The target is a Coenzyme Q-binding protein COQ10 START domain-containing protein from Pseudomonadota.

Target sequence: MISHRETRFVPYPAELMYAVVSDVEKYPQFLPWVVALRVLSRSENHLTAEMAVGYGGLRERYTSDIRLDPQMRRVDVAQISGPFKTLENHWRFIPQGEGCEIEFSIQFEFKSRLLHGVAGAKFEKVMLKMTDAFEARAKAIKENGEAA

Starting minibinder: QPLRPLTPKDHAAHFPFLMLLIFFMLDVLRRNPKGPAEAVLRFMDRLMELLDGGEDDHPEAIRRAMESV

Computed backbone of the complex, before any changes:
């Protein structure tokens, strides 16, 4: 199993961030690699959806079980059917001052076990680099555009 | 630095692009049956080079790294 976890502060209320993430039908509108998303079933706080991913030459499709907890502002996603042995991601939105802390985790296994050692370590390094770059951009925007 | 304010969707999008990375790792693995572990490692090393060079369009960095394998 390969895993990654991170926590990041965002200057938006936890209820707003929860609403954005839990509204999965809007993902094709703001995630360029989500070509389509189709809800297959829905009940209170539980839905299944098929997502079509496309970017560059990549084309992939998978079906997820999505569980919502509006009171705790949690979103928990697990692959039901798709190209991975296992694939999960988990979100929590914790009020913090005028914004919130986003706790995010992802865990996955390829169907082939040949890669999980060294690929896992490199995956974590890349994830941390991308997070640092995103936070550096957010800091630069704040410093250039803020009314202190 | 033509910066615009980050919206809630921009912040939310940061995390799902991590999903894109793992889908590309899968694609590299499937496209390189002769040396799948080496291909994934080269892809990840190339991606790291692009990020160290300051590429801030992360989905595009992933796509470019794919071209090197």
């Amino acid at each position: 199993m390969i895993s990654h976890r991170e926590t990041r502060f965002v200057p938006y209320p936890a209820e707003l961030m929860y609403a954005v993430v839990s509204d999965v039908e809007k993902y094709p509108q703001f995630l360029p690699w989500v070509v389509a998303l189709r809800v297959l079933s829905r009940s209170e706080n539980h839905l299944t959806a098929e997502m079509a991913v496309g970017y560059g030459g990549l084309r992939e499709r998978y079906t997820s079980d999505i569980r919502l907890d509006p009171q705790m502002r949690r979103v928990d996603v697990a692959q039901i059917s798709g190209p991975f042995k296992t694939l999960e991601n988990h979100w929590r939105f914790i009020p913090q001052g005028e914004g919130c802390e986003i706790e995010f985790s992802i865990q996955f296994e390829f169907k082939s076990r040949l890669l999980h050692g060294v690929a896992g370590a490199k995956f974590e390094k890349v994830m941390l680099k991308m997070t640092d770059a995103f936070e550096a951009r957010a800091k630069a925007i704040k410093e250039n555009g803020e009314a202190a | 630095q033509p910066l615009r304010p980050l919206t809630p969707k921009d912040h939310a999008a940061h995390f799902p692009f991590l999903m894109l990375l793992i889908f590309f790792m899968l694609d590299v693995l499937r496209r390189n049956p002769k040396g799948p572990a080496e291909a994934v490692l080269r892809f990840m090393d190339r991606l790291m080079e692009l990020l160290d060079g300051g590429e801030d369009d992360h989905p595009e960095a992933i796509r470019r790294a794919m071209e090197s394998v």

All structures and effects described here come from computational prediction of the interface, not from measurement.

## Variant 1: A37G

A37G removes the methyl group of Ala37, which sits in the binder's second helix and grazes target Leu115. Predicted affinity is essentially unchanged, so the starting design remains the current lead. Glycine is equally peripheral, suggesting that the methyl contributes little.

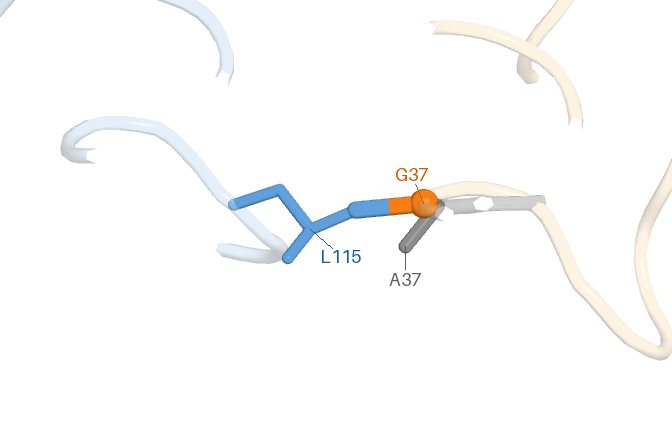
A37G beside target Leu115, with the old side chain in gray, the new residue in orange and the target in blue. The close-ups each come from a single predicted structure, whose polar contacts are dashed; the text follows the consensus of the predictions, so the two can differ.

## Variant 2: L3Y

L3Y replaces a leucine in the binder's N-terminal loop that rests against target Ala140 and Ile141. The complex is predicted to be about as stable. Tyrosine finds no consistent partner, so this hydrophobic contact appears dispensable.

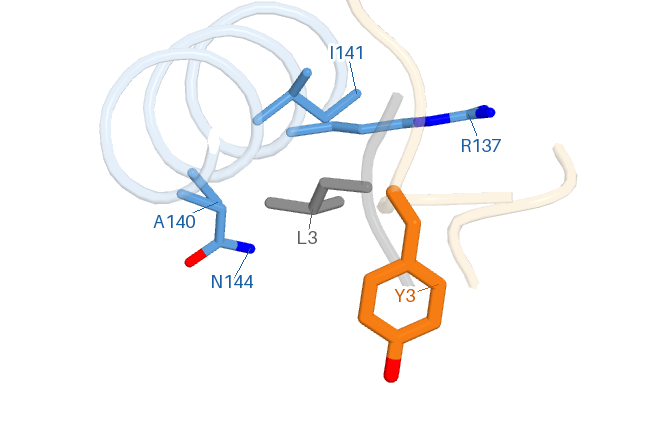
L3Y near target Arg137, Ala140, Ile141 and Asn144.

## Variant 3: L20V

In the binder's first helix, L20V shortens a side chain lying against target Trp33. Predicted affinity holds steady. Valine still reaches the indole, which may be sufficient, although binder Pro59 loses Trp33 and binder Arg63 loses target Tyr55 and Gly56.

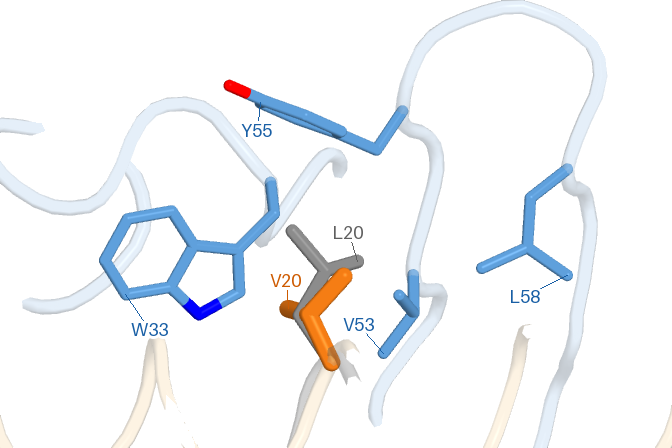
L20V with target Trp33, Val53, Tyr55 and Leu58.

## Variant 4: F17W and L41F

F17W enlarges a first-helix residue touching target Trp33 and Met130, while L41F enlarges a second-helix residue touching target Val118 and Lys122. Together they leave predicted affinity level. Trp17 retains only Trp33 and Phe41 keeps the leucine's partners, so the extra bulk seems to find little new surface.

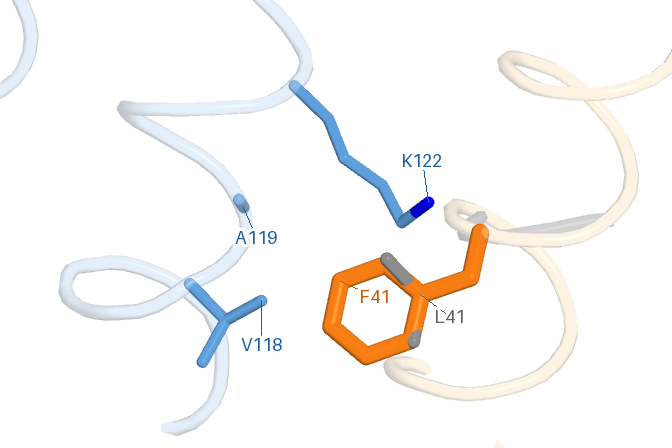
L41F beside target Val118, Ala119 and Lys122.

## Variant 5: P8A and K9R

P8A and K9R alter the start of the first helix, where Pro8 meets target Tyr12 and Leu16, and Lys9 meets target Phe30. Predicted stability stays much the same. Those contacts persist, and Arg9 adds a hydrogen bond to target Gln29, perhaps worth little in competition with water.

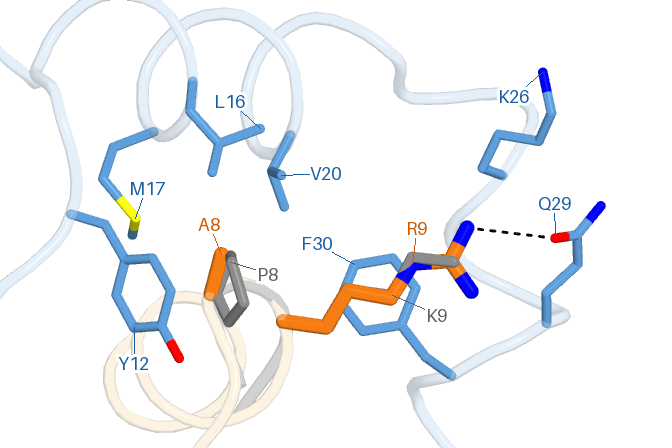
P8A and K9R near target Tyr12, Leu16, Gln29 and Phe30.

## Variant 6: K9R and M25I

K9R, beside target Phe30, is now paired with M25I, which replaces a first-helix methionine touching target Phe110 and Phe123. Predicted affinity neither rises nor falls appreciably. Arg9 again bonds to Gln29, while the shorter, branched Ile25 keeps only Phe110. The effects may be small or may cancel.

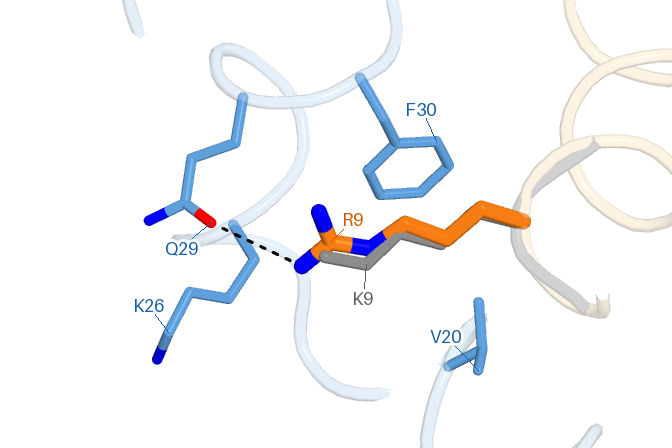
K9R with target Val20, Lys26, Gln29 and Phe30.

## Variant 7: P36G and R63K

P36G replaces a second-helix proline that brushes target Leu115, and R63K a third-helix arginine lying against target Tyr55 and Gly56. The pair is predicted to be neutral. Gly36 has no persistent contact, but neighboring Ala37 settles against Leu115. Lys63 preserves arginine's charge and partners, plausibly explaining its tolerance.

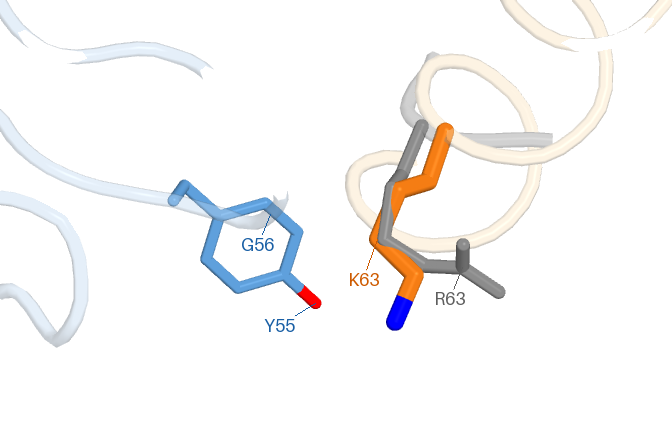
R63K beside target Tyr55 and Gly56.

## Variant 8: F15H and M44F

F15H alters a first-helix ring lodged among target strand residues Glu6, Arg8, Trp91, Ile102 and Phe104. M44F replaces a second-helix methionine touching target Lys122, Phe123 and Val126. Predicted affinity scarcely moves. Phe44 keeps the same partners, while His15 loses Ile102 and hydrogen-bonds to Glu6. Binder His14 loses its own bond to Glu6, so one polar contact may simply replace another.

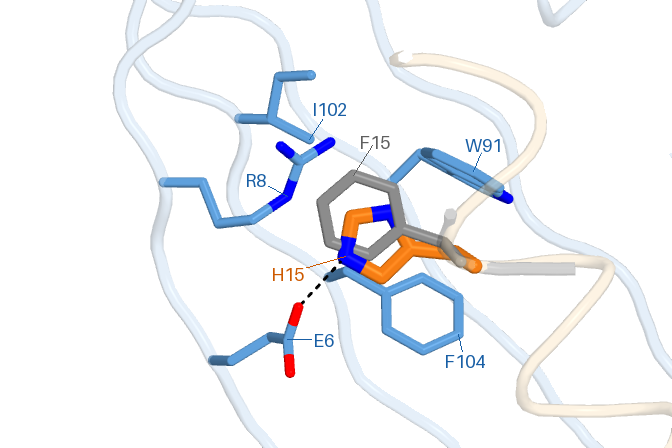
F15H among target Glu6, Arg8, Trp91, Ile102 and Phe104.

## Variant 9: H14E

H14E introduces an acid where first-helix His14 hydrogen-bonds to target Glu6 and Thr131 and touches Phe134. No real change in predicted stability follows. Glu14 retains only the Phe134 contact, implying that the histidine's hydrogen bonds are not essential.

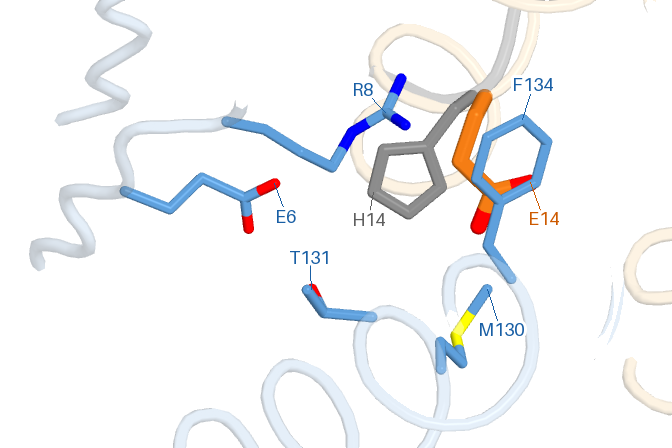
H14E near target Glu6, Arg8, Thr131 and Phe134.

## Variant 10: P8Y and M19H

P8Y replaces the proline beside target Tyr12 and Leu16, and M19H a first-helix methionine contacting target Leu87 and Ile106. The variant roughly matches the current lead in predicted affinity. Tyr8 additionally reaches target Val20, whereas the more polar His19 loses Leu87, so a gain may offset a loss.

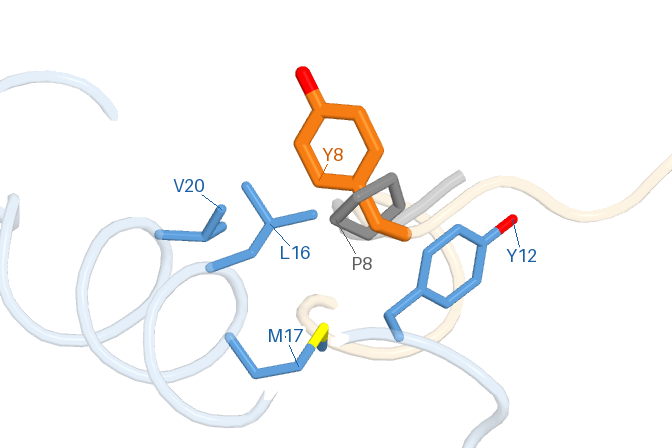
P8Y with target Tyr12, Leu16, Met17 and Val20.

## Variant 11: I22M and F24Y

I22M and F24Y lie in the first helix, where Ile22 contacts target Phe84, Phe108 and Phe123, and Phe24 contacts target Tyr55 and Leu58. Predicted affinity is about the same, and the starting design is still the current lead. Met22 trades Phe123 for target Leu87 and Ile106, while Tyr24 exchanges packing against Tyr55 for a hydrogen bond to its backbone. The contacts appear merely redistributed.

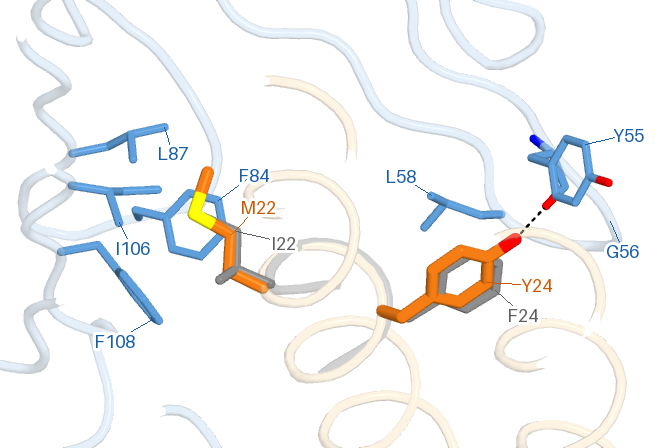
I22M and F24Y among target Tyr55, Leu58, Phe84, Leu87, Ile106 and Phe108.

## Variant 12: L29Y and R63K

L29Y replaces a leucine late in the first helix that touches target Phe110 and Leu115. It is accompanied by R63K, beside target Tyr55 and Gly56. Predicted affinity rises, and both substitutions enter the current lead.

Tyr29 leaves Phe110, keeps Leu115, reaches target Leu114 and hydrogen-bonds to target Ser112. Binder Ala37 also meets Leu114, while Lys63 rests on Tyr55. Tyrosine plausibly suits this site by offering a ring to the leucines and a hydroxyl to the serine. R63K appeared earlier in a neutral pair, which points toward L29Y, although neither is tested alone.

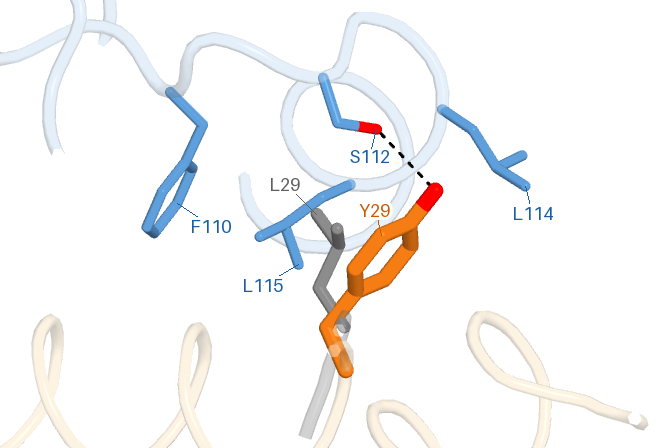
L29Y with target Phe110, Ser112, Leu114 and Leu115.

## Variant 13: L18A

L18A trims a first-helix leucine that touches target Met127 and Met130 in the current lead. The substitution is predicted to stabilize the complex and is carried forward. Ala18 contacts target Ile106 and Met127, and its neighbors rearrange. Binder Pro16 and Met19 gain target Trp33 as binder Phe17 loses it, and Met19 exchanges target Asn89 for Tyr62. A smaller side chain may let the helix seat more comfortably.

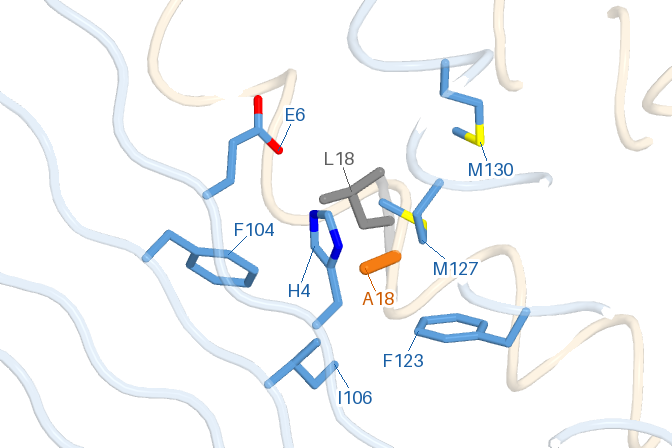
L18A among target Phe104, Ile106, Phe123, Met127 and Met130.

## Variant 14: F23K

F23K places a charge where first-helix Phe23 contacts target Val53, Leu58, Glu60, Tyr62 and Phe84. Predicted affinity falls, so phenylalanine is retained. Lys23 touches only Glu60, without a salt bridge. Binder Phe24 and Asp27 both lose Leu58, and Asp27 lies near the like-charged Glu60. A flexible, charged chain probably cannot replace a ring in this largely hydrophobic pocket.

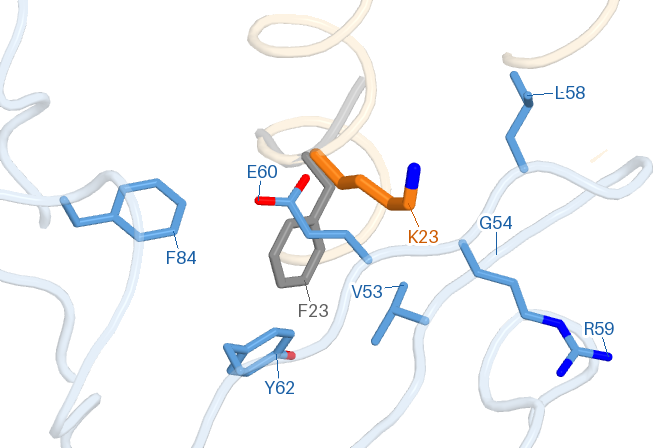
F23K among target Val53, Leu58, Glu60, Tyr62 and Phe84.

## Variant 15: L21Y and K63N

L21Y enlarges a first-helix leucine set against target Phe123 and Val126, while K63N shortens and neutralizes the lysine beside target Tyr55 and Gly56. Predicted affinity falls sharply, and neither substitution is kept. The binder cannot be placed reliably, so no contacts explain the result. Tyrosine may crowd the target helix, but K63N could also contribute.

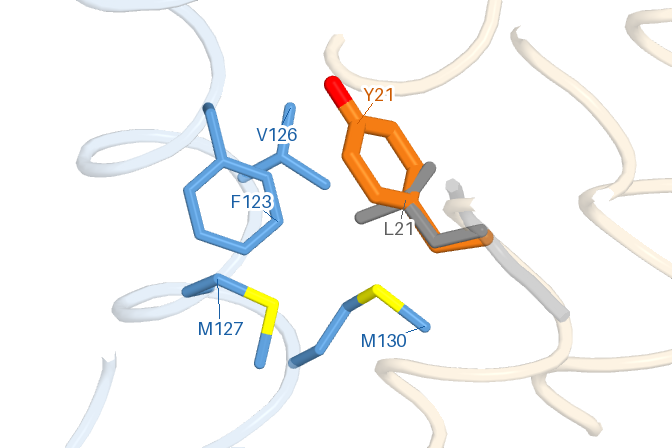
L21Y with target Phe123, Val126, Met127 and Met130.

## Variant 16: P16Q and F24A

P16Q replaces a first-helix proline touching target Leu31, Trp33 and Trp91, and F24A removes the ring lying against target Tyr55 and Leu58. The pair is predicted to stabilize the complex and joins the current lead.

Gln16 keeps proline's partners and adds a hydrogen bond to target Tyr27. Ala24 only skims Leu58, but binder Leu20 now reaches Tyr55, binder Leu21 gains target Met127, and binder Phe17 regains Trp33 as Met19 loses it. The new bond, a more regular helix without proline, or room freed by alanine could each help; their contributions cannot be separated.

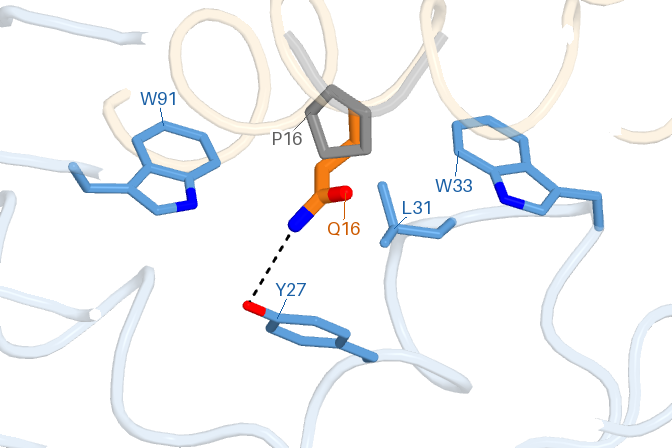
P16Q with target Tyr27, Leu31, Trp33 and Trp91.

## The preferred design and its interface

The best design combines P16Q, L18A, F24A, L29Y and R63K, and its predicted affinity is far above that of the start.

Final sequence: QPLRPLTPKDHAAHFQFAMLLIFAMLDVYRRNPKGPAEAVLRFMDRLMELLDGGEDDHPEAIKRAMESV

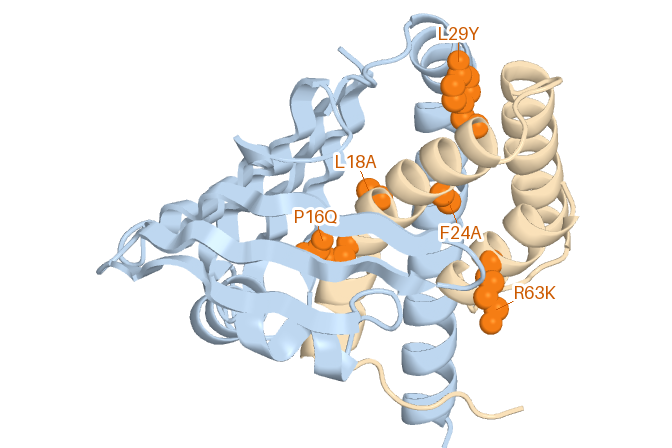
The final complex, with the target pale blue, the binder pale orange and the substituted side chains as orange spheres.

The predictions favor a largely hydrophobic first helix as the core of the interface. Binder Phe15, Met19 and Ile22 meet the target's strands, Leu21 and Met25 meet target Phe123, and an aromatic ring at position 23 fills the pocket around target Tyr62. The second helix adds nonpolar contacts, with salt bridges from Asp45 and Asp52 to target Lys122 and Lys129, respectively, while the third helix covers target Tyr55.

Within this arrangement, the predictions favor a small residue at binder position 18. They also favor, as pairs, a hydrogen-bonding glutamine at 16 with alanine at 24, and tyrosine at 29 with lysine at 63. Binder positions 3, 8, 9, 14, 36 and 37 tolerate the substitutions tried, and extra bulk or an added hydrogen bond does not reliably raise predicted affinity. The changes to avoid, on these predictions, are lysine at 23 and especially tyrosine at 21 combined with asparagine at 63.